# Redesigning a nanobody against a bacterial response regulator

Our target is a two-component response regulator from Enterobacteriaceae.

Here is its sequence: MSRHTLELDGEPIKLTRAEYEMLVAFVTNPGEILSRERLLRMLSARRVENPDLRTVDVLIRRLRHKLSADLLVTQHGEGYFLAADVC

And here is the starting nanobody, numbered sequentially rather than by an antibody scheme: QVQLQESGGGLVQAGGSLRLSCAASGNISSSSTMGWYRQAPGKERELVASITSRGSTNYADSVKGRFTISRDNAKNTVYLQMNSLKPEDTAVYYCAAARTVRISAHRKIVLDYRYWGQGTQVTVSS

In silico complex, binder last:
């Protein structure tokens, strides 16, 4: 009940809660560069456990593998942004 | 892997017409949005027209009333009918297809224009 399904090109995919909440952070803030610290705070607020900033980078890498390599773009020294339109 | 192949470009006099075609091959989703972009020398790539799998269309203001996008889902092909062509329509025209991520609980769709064709040149002489 707690996990939400997503579809990639019409096919269901599974994300962990941490991966899902990270994707939602980008989708609800389209066009924004989200810093690693802001992403960590958003995950912590959703009770996604892990106090480590390296967890953010790992989750970004996992999302890139599960969705698209170029969907989440690294802005060096600033964070990450979603390189896609949201409707 | 998705591949997009444009055709139908060429040289035409102002006031003339051209019809561009874009055939998609590979694992393209039937729910994919497809579109046409164009890029003139020294300018940024711009959206010309897009069409969803269900047939909803969107057009740049500069082409409304002159260009028509259409789609044949059985052939995975999208078309751009270009009428009343002007010299300012001169550009390389690119076909594009979006990957989609649907997030049901938030009622959001992410459109990631990942796939691009090689482009076809359209030149409109005065």
């Amino acid at each position: 009940m707690s996990r939400h399904t997503l579809e990639l090109d019409g096919e269901p995919i599974k994300l962990t809660r941490a991966e899902y909440e990270m994707l939602v952070a980008f989708v609800t803030n389209p066009g924004e560069i989200l810093s690693r610290e802001r992403l960590l705070r958003m995950l912590s607020a959703r009770r996604v456990e892990n106090p480590d900033l390296r967890t953010v980078d790992v989750l970004i890498r996992r999302l890139r593998h599960k969705l698209s390599a170029d969907l989440l773009v690294t802005q060096h020294g600033e964070g990450y942004f979603l390189a896609a339109d949201v409707c | 892997q998705v591949q997009l192949q444009e055709s139908g470009g060429g040289l035409v006099q102002a006031g003339g017409s051209l019809r561009l075609s874009c055939a998609a091959s590979g694992n393209i989703s039937s729910s994919s949005t497809m579109g046409w972009y164009r890029q003139a020398p020294g300018k940024e790539r711009e959206l010309v027209a897009s069409i969803t799998s269900r047939g909803s269309t969107n057009y740049a203001d500069s082409v409304k009333g002159r260009f028509t996008i259409s789609r044949d889902n059985a052939k995975n092909t999208v078309y751009l009918q270009m009428n009343s062509l002007k010299p300012e329509d001169t550009a390389v025209y690119y076909c594009a297809a979006a990957r989609t991520v649907r997030i049901s609980a938030h009622r959001k769709i992410v459109l990631d224009y990942r796939y691009w064709g090689q482009g076809t040149q359209v030149t409109v002489s005065s």

Every structure and every effect of an edit is inferred from computer predictions, not measured.

## 1. Positions 99, 100 and 109

We begin by changing the binder's arginine 99 to methionine, threonine 100 to histidine and isoleucine 109 to alanine. This design is predicted to bind worse, so the starting nanobody remains our parent sequence, the one we build on.

In that parent, Arg99 lies against the target's Leu8 and forms a salt bridge with its Asp9, while Thr100 and Ile109 make backbone hydrogen bonds to target Asp9 and Cys87, respectively. The edited binder cannot be placed reliably. Losing the salt bridge may matter, but we cannot separate the three edits.

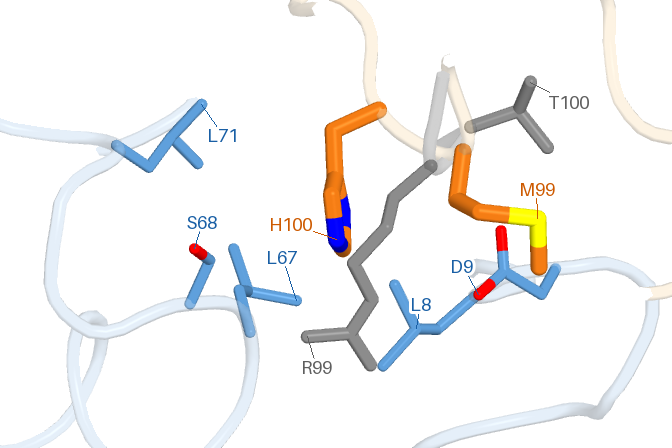
Arginine 99 to methionine and threonine 100 to histidine, overlaid on the parent's pose, with old side chains gray, new ones orange and target residues, including Leu8 and Asp9, blue. These views use one predicted model apiece and draw its polar contacts as dashes; the text follows the consensus of the predictions, so the two can differ.

## 2. Positions 101, 110 and 112

Now take valine 101 to isoleucine, valine 110 to leucine and aspartate 112 to phenylalanine. Predicted binding improves, and this becomes the parent sequence.

Both valines only grazed the target. Ile101 now nestles among its Leu6, Leu8, Leu67 and Leu71, and Leu110 rests on its Val27 and Leu82. Phe112 gives up a hydrogen bond to target Ser68 and lies against Ser68, Leu71 and Ala84. Together, the larger nonpolar side chains probably fill this greasy surface better.

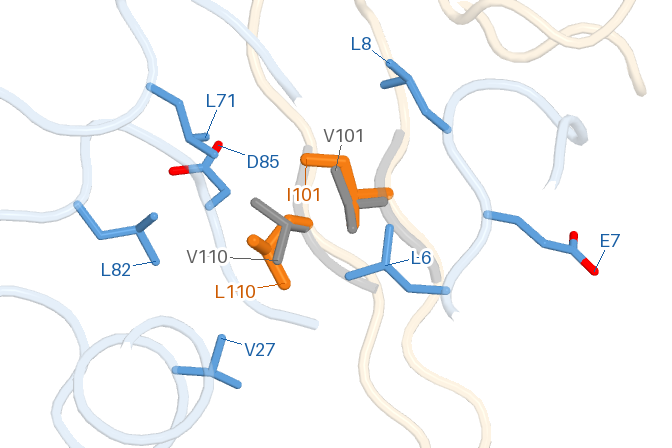
Valine 101 to isoleucine and valine 110 to leucine, with target Leu6, Leu8, Val27, Leu71 and Leu82.

## 3. Positions 104, 113 and 114

Next come serine 104 to proline, tyrosine 113 to proline and arginine 114 to glycine. The design is predicted to bind about equally well, and we keep the parent sequence.

The prolines replace residues with no lasting contact, and only brush the target themselves. Glycine removes Arg114's salt bridge to target Asp70, and the binder's Ile103 loses touch with target Leu6. These edits could each be neutral, or they could cancel.

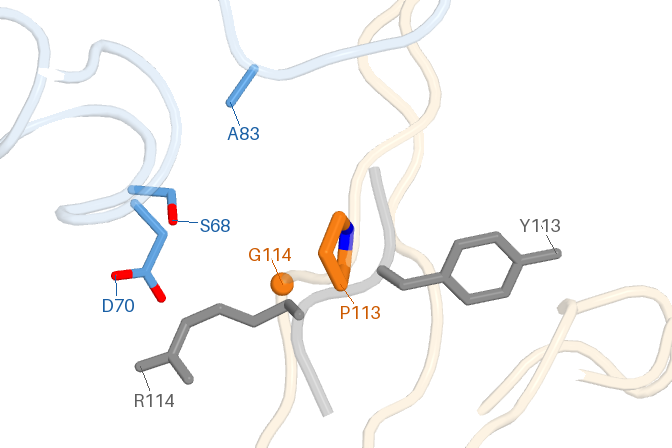
Arginine 114 to glycine and tyrosine 113 to proline, with target Ser68, Asp70 and Ala83.

## 4. Positions 103 and 110

What about isoleucine 103 to valine with leucine 110 to phenylalanine? The prediction is worse binding, so neither stays.

In the parent sequence, Ile103 sits against target Leu6, Tyr20 and Leu23, and Leu110 against target Val27 and Leu82. Valine may underfill one site, or phenylalanine may crowd the other, but we have no trustworthy structure to decide.

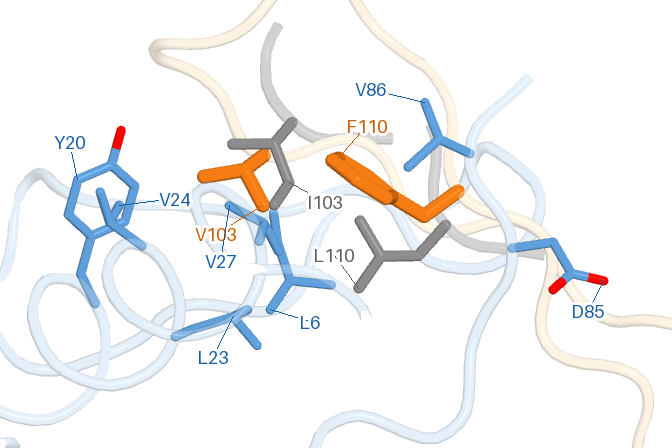
Isoleucine 103 to valine and leucine 110 to phenylalanine, with target Leu6, Tyr20, Leu23 and Val27.

## 5. Positions 101, 103 and 111

Here we change isoleucine 101 to phenylalanine, isoleucine 103 to proline and leucine 111 to aspartate. This design is predicted to bind far worse, and we drop it.

Both isoleucines sat against target leucines, and Leu111 shared a backbone hydrogen bond with target Asp85. No convincing arrangement emerges now, so we have only suspects: a bulky ring at 101, a constrained backbone at 103, and a negative charge near Asp85.

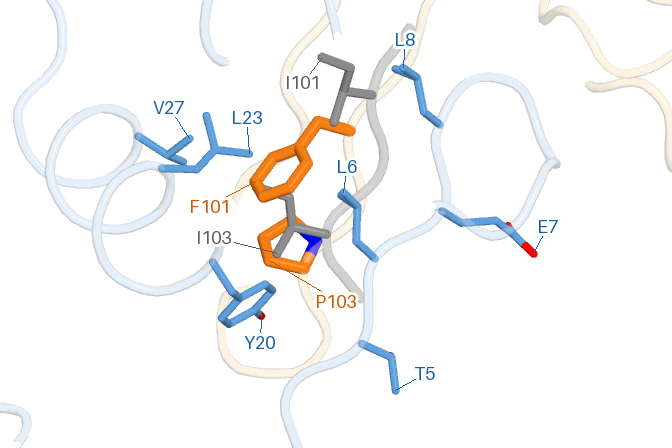
Isoleucine 101 to phenylalanine and isoleucine 103 to proline, with target Leu6, Leu8, Tyr20 and Leu23.

## 6. Positions 102, 103 and 105

This design takes arginine 102 to tyrosine, isoleucine 103 to tyrosine and alanine 105 to tyrosine. Computed binding is much worse, and the parent sequence stands.

Before, Arg102 bonded backbone to backbone with target Glu7, Ile103 occupied its hydrophobic patch, and Ala105 skimmed target Tyr20. Afterwards, the binder's position is uncertain. Three large rings may be more than this stretch of loop can accommodate.

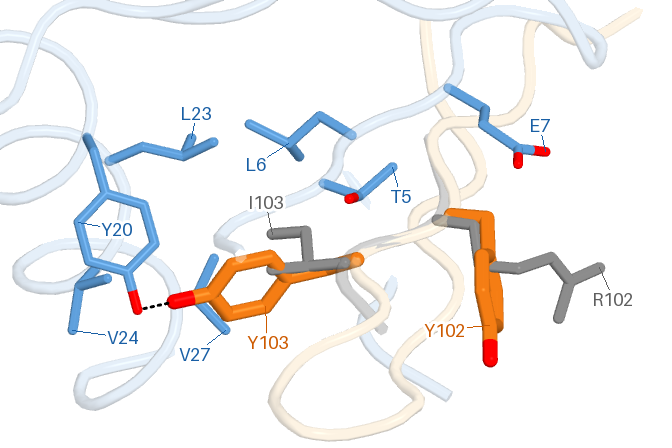
Isoleucine 103 to tyrosine and arginine 102 to tyrosine, with target Leu6, Glu7, Tyr20 and Leu23.

## 7. Positions 104 and 113

Now consider serine 104 to proline and tyrosine 113 to proline by themselves. The pair is predicted to bind better and joins the parent sequence.

Where the old residues made no steady contact, Pro104 just grazes target Thr5 and Leu6, and Pro113 target Asp85. But look at the binder's framework: Tyr37 now hydrogen bonds to Asp85, and Leu47 leans against it. The prolines may stiffen the long CDR3 loop in a shape that brings the framework close. Comparison with design 3 suggests that glycine 114 offsets this gain.

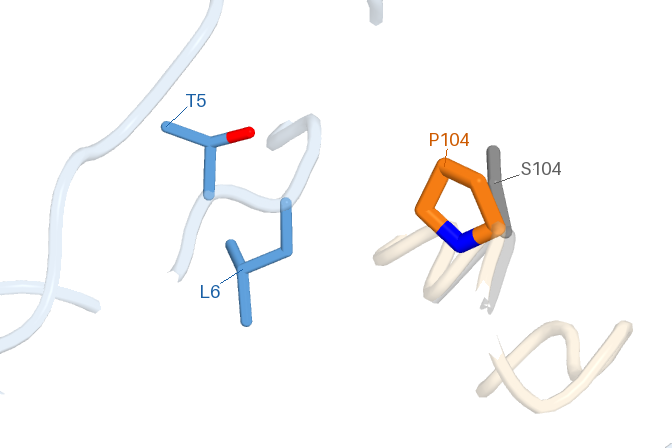
Serine 104 to proline, with target Thr5 and Leu6.

## 8. Positions 111 and 114

With leucine 111 to methionine and arginine 114 to histidine, the nanobody is predicted to bind worse. We keep neither edit.

Met111 preserves the backbone bond to target Asp85 but loses leucine's contact with target Cys87. Elsewhere, binder Leu47 leaves Asp85, although Ser31 and Leu110 gain contacts. Neither arginine nor histidine at 114 touches the target steadily now, so position 111 is the likelier cause, though unproven.

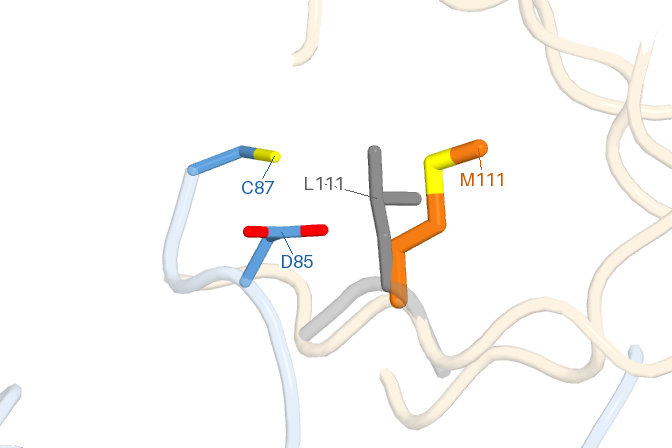
Leucine 111 to methionine, with target Asp85 and Cys87.

## 9. Position 33

Let's move to CDR1 and change threonine 33 to alanine. This is predicted to bind better, and we carry it forward.

Neither side chain has a stable contact with the target, but nearby binder Ser31 now meets target Asp9. Perhaps the smaller residue lets the loop settle closer; the contacts offer no direct explanation.

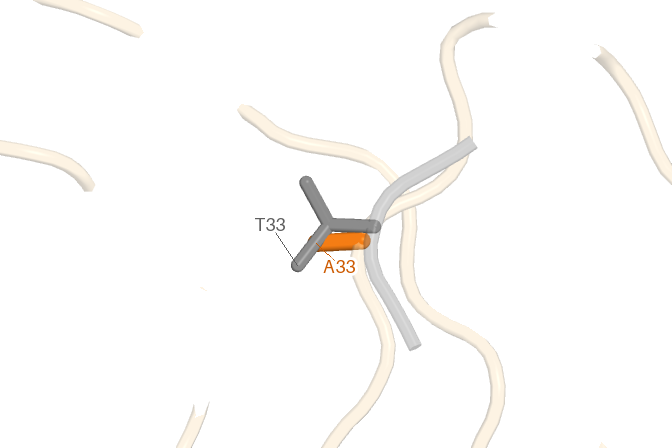
Threonine 33 to alanine, with no target residue near enough to show.

## 10. Position 109

Back in CDR3, we change isoleucine 109 to histidine. Modelled binding worsens, so isoleucine stays.

Both residues make the same backbone hydrogen bond to target Cys87, so the contacts don't tell us why. One possibility is that isoleucine, branched at its beta carbon, better favors the extended backbone that such pairing usually needs.

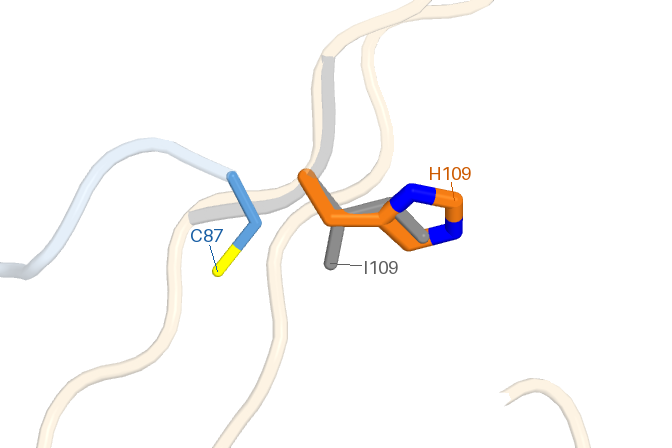
Isoleucine 109 to histidine, with target Cys87.

## 11. Position 106

Suppose we change histidine 106 to tyrosine. Predicted binding is essentially unchanged, and the parent sequence keeps histidine.

Either ring lies against target Tyr20 and Val24, but only histidine hydrogen bonds to Tyr20. That suggests the ring's packing matters more than this particular bond.

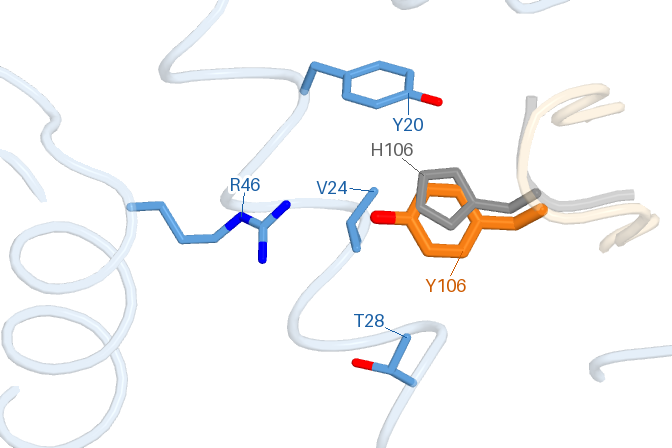
Histidine 106 to tyrosine, with target Tyr20, Val24, Thr28 and Arg46.

## 12. Position 110

Our next edit is leucine 110 to histidine. It is predicted to bind far worse, and we discard it.

Leu110 covered the target's Val27, Leu82 and Val86. Histidine abandons them, bonding through its backbone to target Asp85 and touching Cys87, while binder His106 loses hold of target Tyr20. Because this edit stands alone, it is good evidence that a polar ring suits this nonpolar site poorly.

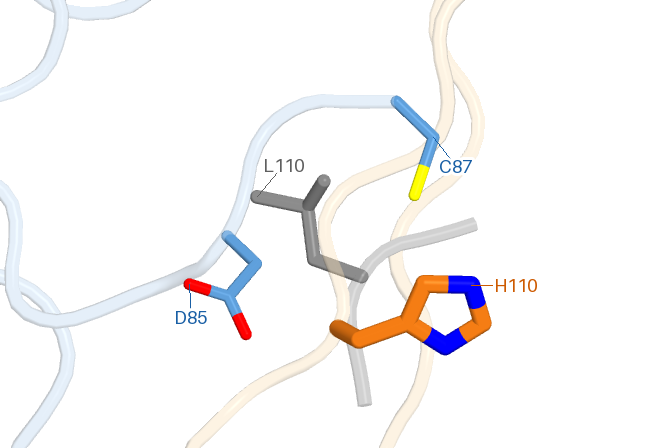
Leucine 110 to histidine, with the old binder overlaid on the new pose beside target Asp85 and Cys87.

## 13. Positions 99 and 111

Now we pair arginine 99 to tryptophan with leucine 111 to methionine. Predicted binding falls steeply, and neither edit is kept.

The binder docks differently altogether. Position 99 leaves target Leu8 and Asp9 for Val27, Thr28 and Val86, while position 111 swaps its backbone partner from target Asp85 to Glu7. Met111 kept its usual partner in design 8, so we suspect tryptophan, which cannot form the salt bridge and may prefer a greasier site.

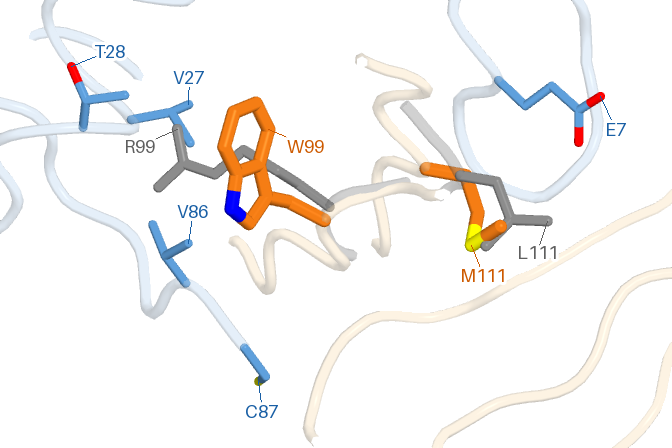
Arginine 99 to tryptophan and leucine 111 to methionine, with the old binder overlaid on the new pose beside target Glu7, Val27, Thr28 and Val86.

## 14. Position 103

What happens with isoleucine 103 to arginine? The design is predicted to bind much worse, so we retain isoleucine.

Ile103 rested on target Tyr20 and Leu23. Arginine instead forms a salt bridge with target Asp70 and lies against Leu71 and Ala84. The binder shifts, and its Ser31, Tyr37 and Leu47 lose their packing. A new salt bridge apparently cannot repay the loss of a hydrophobic anchor.

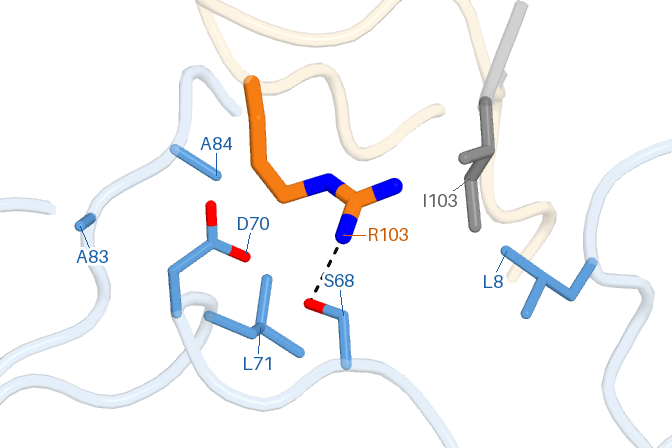
Isoleucine 103 to arginine, with the old binder overlaid on the new pose beside target Asp70, Leu71 and Ala84.

## 15. Position 109

Here we change isoleucine 109 to valine. We see little difference in predicted binding, and the parent sequence stays.

The backbone bond to target Cys87 persists. Valine shares isoleucine's beta branching and histidine does not, which fits the idea that backbone preference matters here.

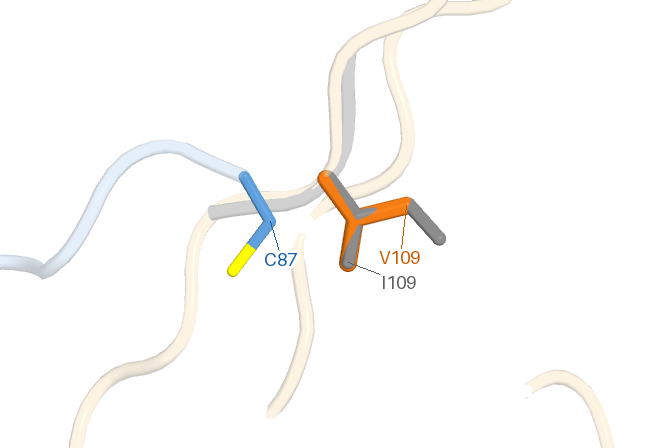
Isoleucine 109 to valine, with target Cys87.

## 16. Positions 103, 108 and 111

This design combines isoleucine 103 to leucine, lysine 108 to leucine and leucine 111 to isoleucine. It is predicted to bind worse and is set aside.

Leu103 keeps target Tyr20 but trades Leu23 for Leu6 and Val27. Leu108 holds target Val86 but loses lysine's contact with Val27. Ile111 keeps its backbone bond but lets go of target Cys87. Shape seems to matter beyond hydrophobicity, though no single edit can take the blame.

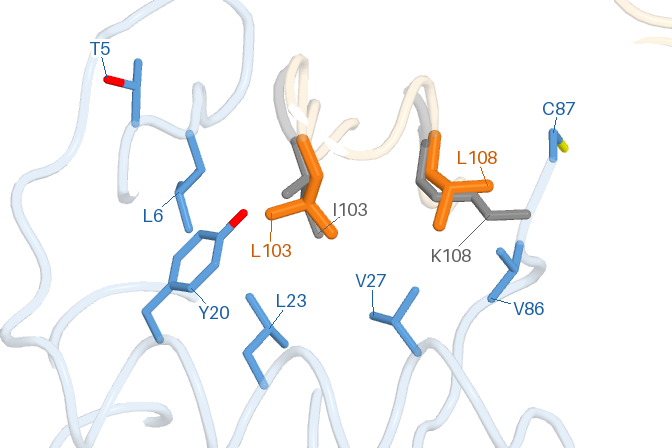
Isoleucine 103 to leucine and lysine 108 to leucine, with target Leu6, Tyr20, Leu23, Val27 and Val86.

## 17. Positions 108, 110 and 111

Take lysine 108 to methionine, leucine 110 to tryptophan and leucine 111 to tyrosine. The prediction is far worse binding, and none is carried forward.

Met108 loses target Val27, Trp110 exchanges target Leu82 for Ala84, and Tyr111 keeps leucine's contacts. Although binder Phe112 gains contacts, Ile101 loses target Leu6 and His106 its bond to target Tyr20. The added bulk may be disturbing the fit across the interface.

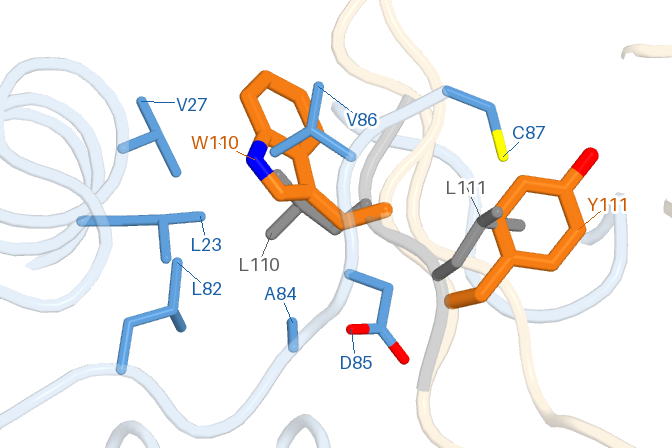
Leucine 110 to tryptophan and leucine 111 to tyrosine, with target Val27, Leu82, Ala84, Asp85 and Cys87.

## What this target wants

Our best overall is design 9, predicted to bind far better than the start. It carries Ala33, Ile101, Pro104, Leu110, Phe112 and Pro113, and its interface is modelled with confidence.

Here is its sequence: QVQLQESGGGLVQAGGSLRLSCAASGNISSSSAMGWYRQAPGKERELVASITSRGSTNYADSVKGRFTISRDNAKNTVYLQMNSLKPEDTAVYYCAAARTIRIPAHRKILLFPRYWGQGTQVTVSS

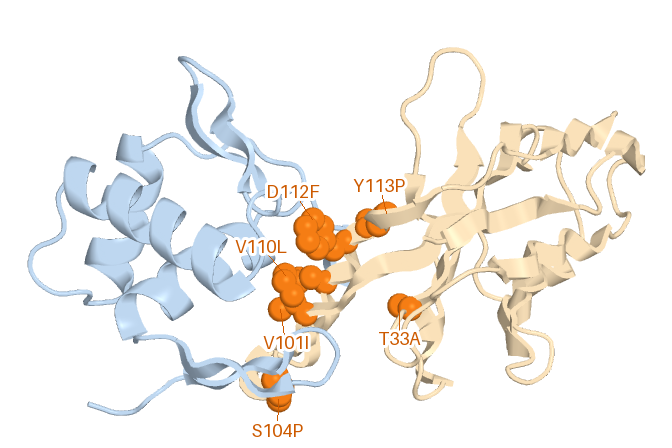
The whole final complex, with the target pale blue, the binder pale orange and side chains that differ from the start as orange spheres.

So what should you take home? The predictions favor a CDR3 that covers the target's hydrophobic face with well-fitted nonpolar side chains: Ile101 among the target's leucines, Ile103 on its Tyr20 and Leu23, Leu110 on its Val27, Leu82 and Val86, and Phe112 over its Leu71. A ring at binder position 106 and the long chain of Lys108 extend that cover.

Around this core, they favor Arg99 paired with target Asp9, and backbone bonds from binder positions 100, 102, 109 and 111 to target Asp9, Glu7, Cys87 and Asp85, respectively. Isoleucine or valine suits 109, and leucine suits 111. The two prolines together, and alanine at 33, appear to help indirectly.

They argue against charge at 103 and histidine at 109 or 110. Less certainly, since those edits came in groups, they also disfavor replacing Arg99 or putting large aromatic rings at 101, 103 or 110.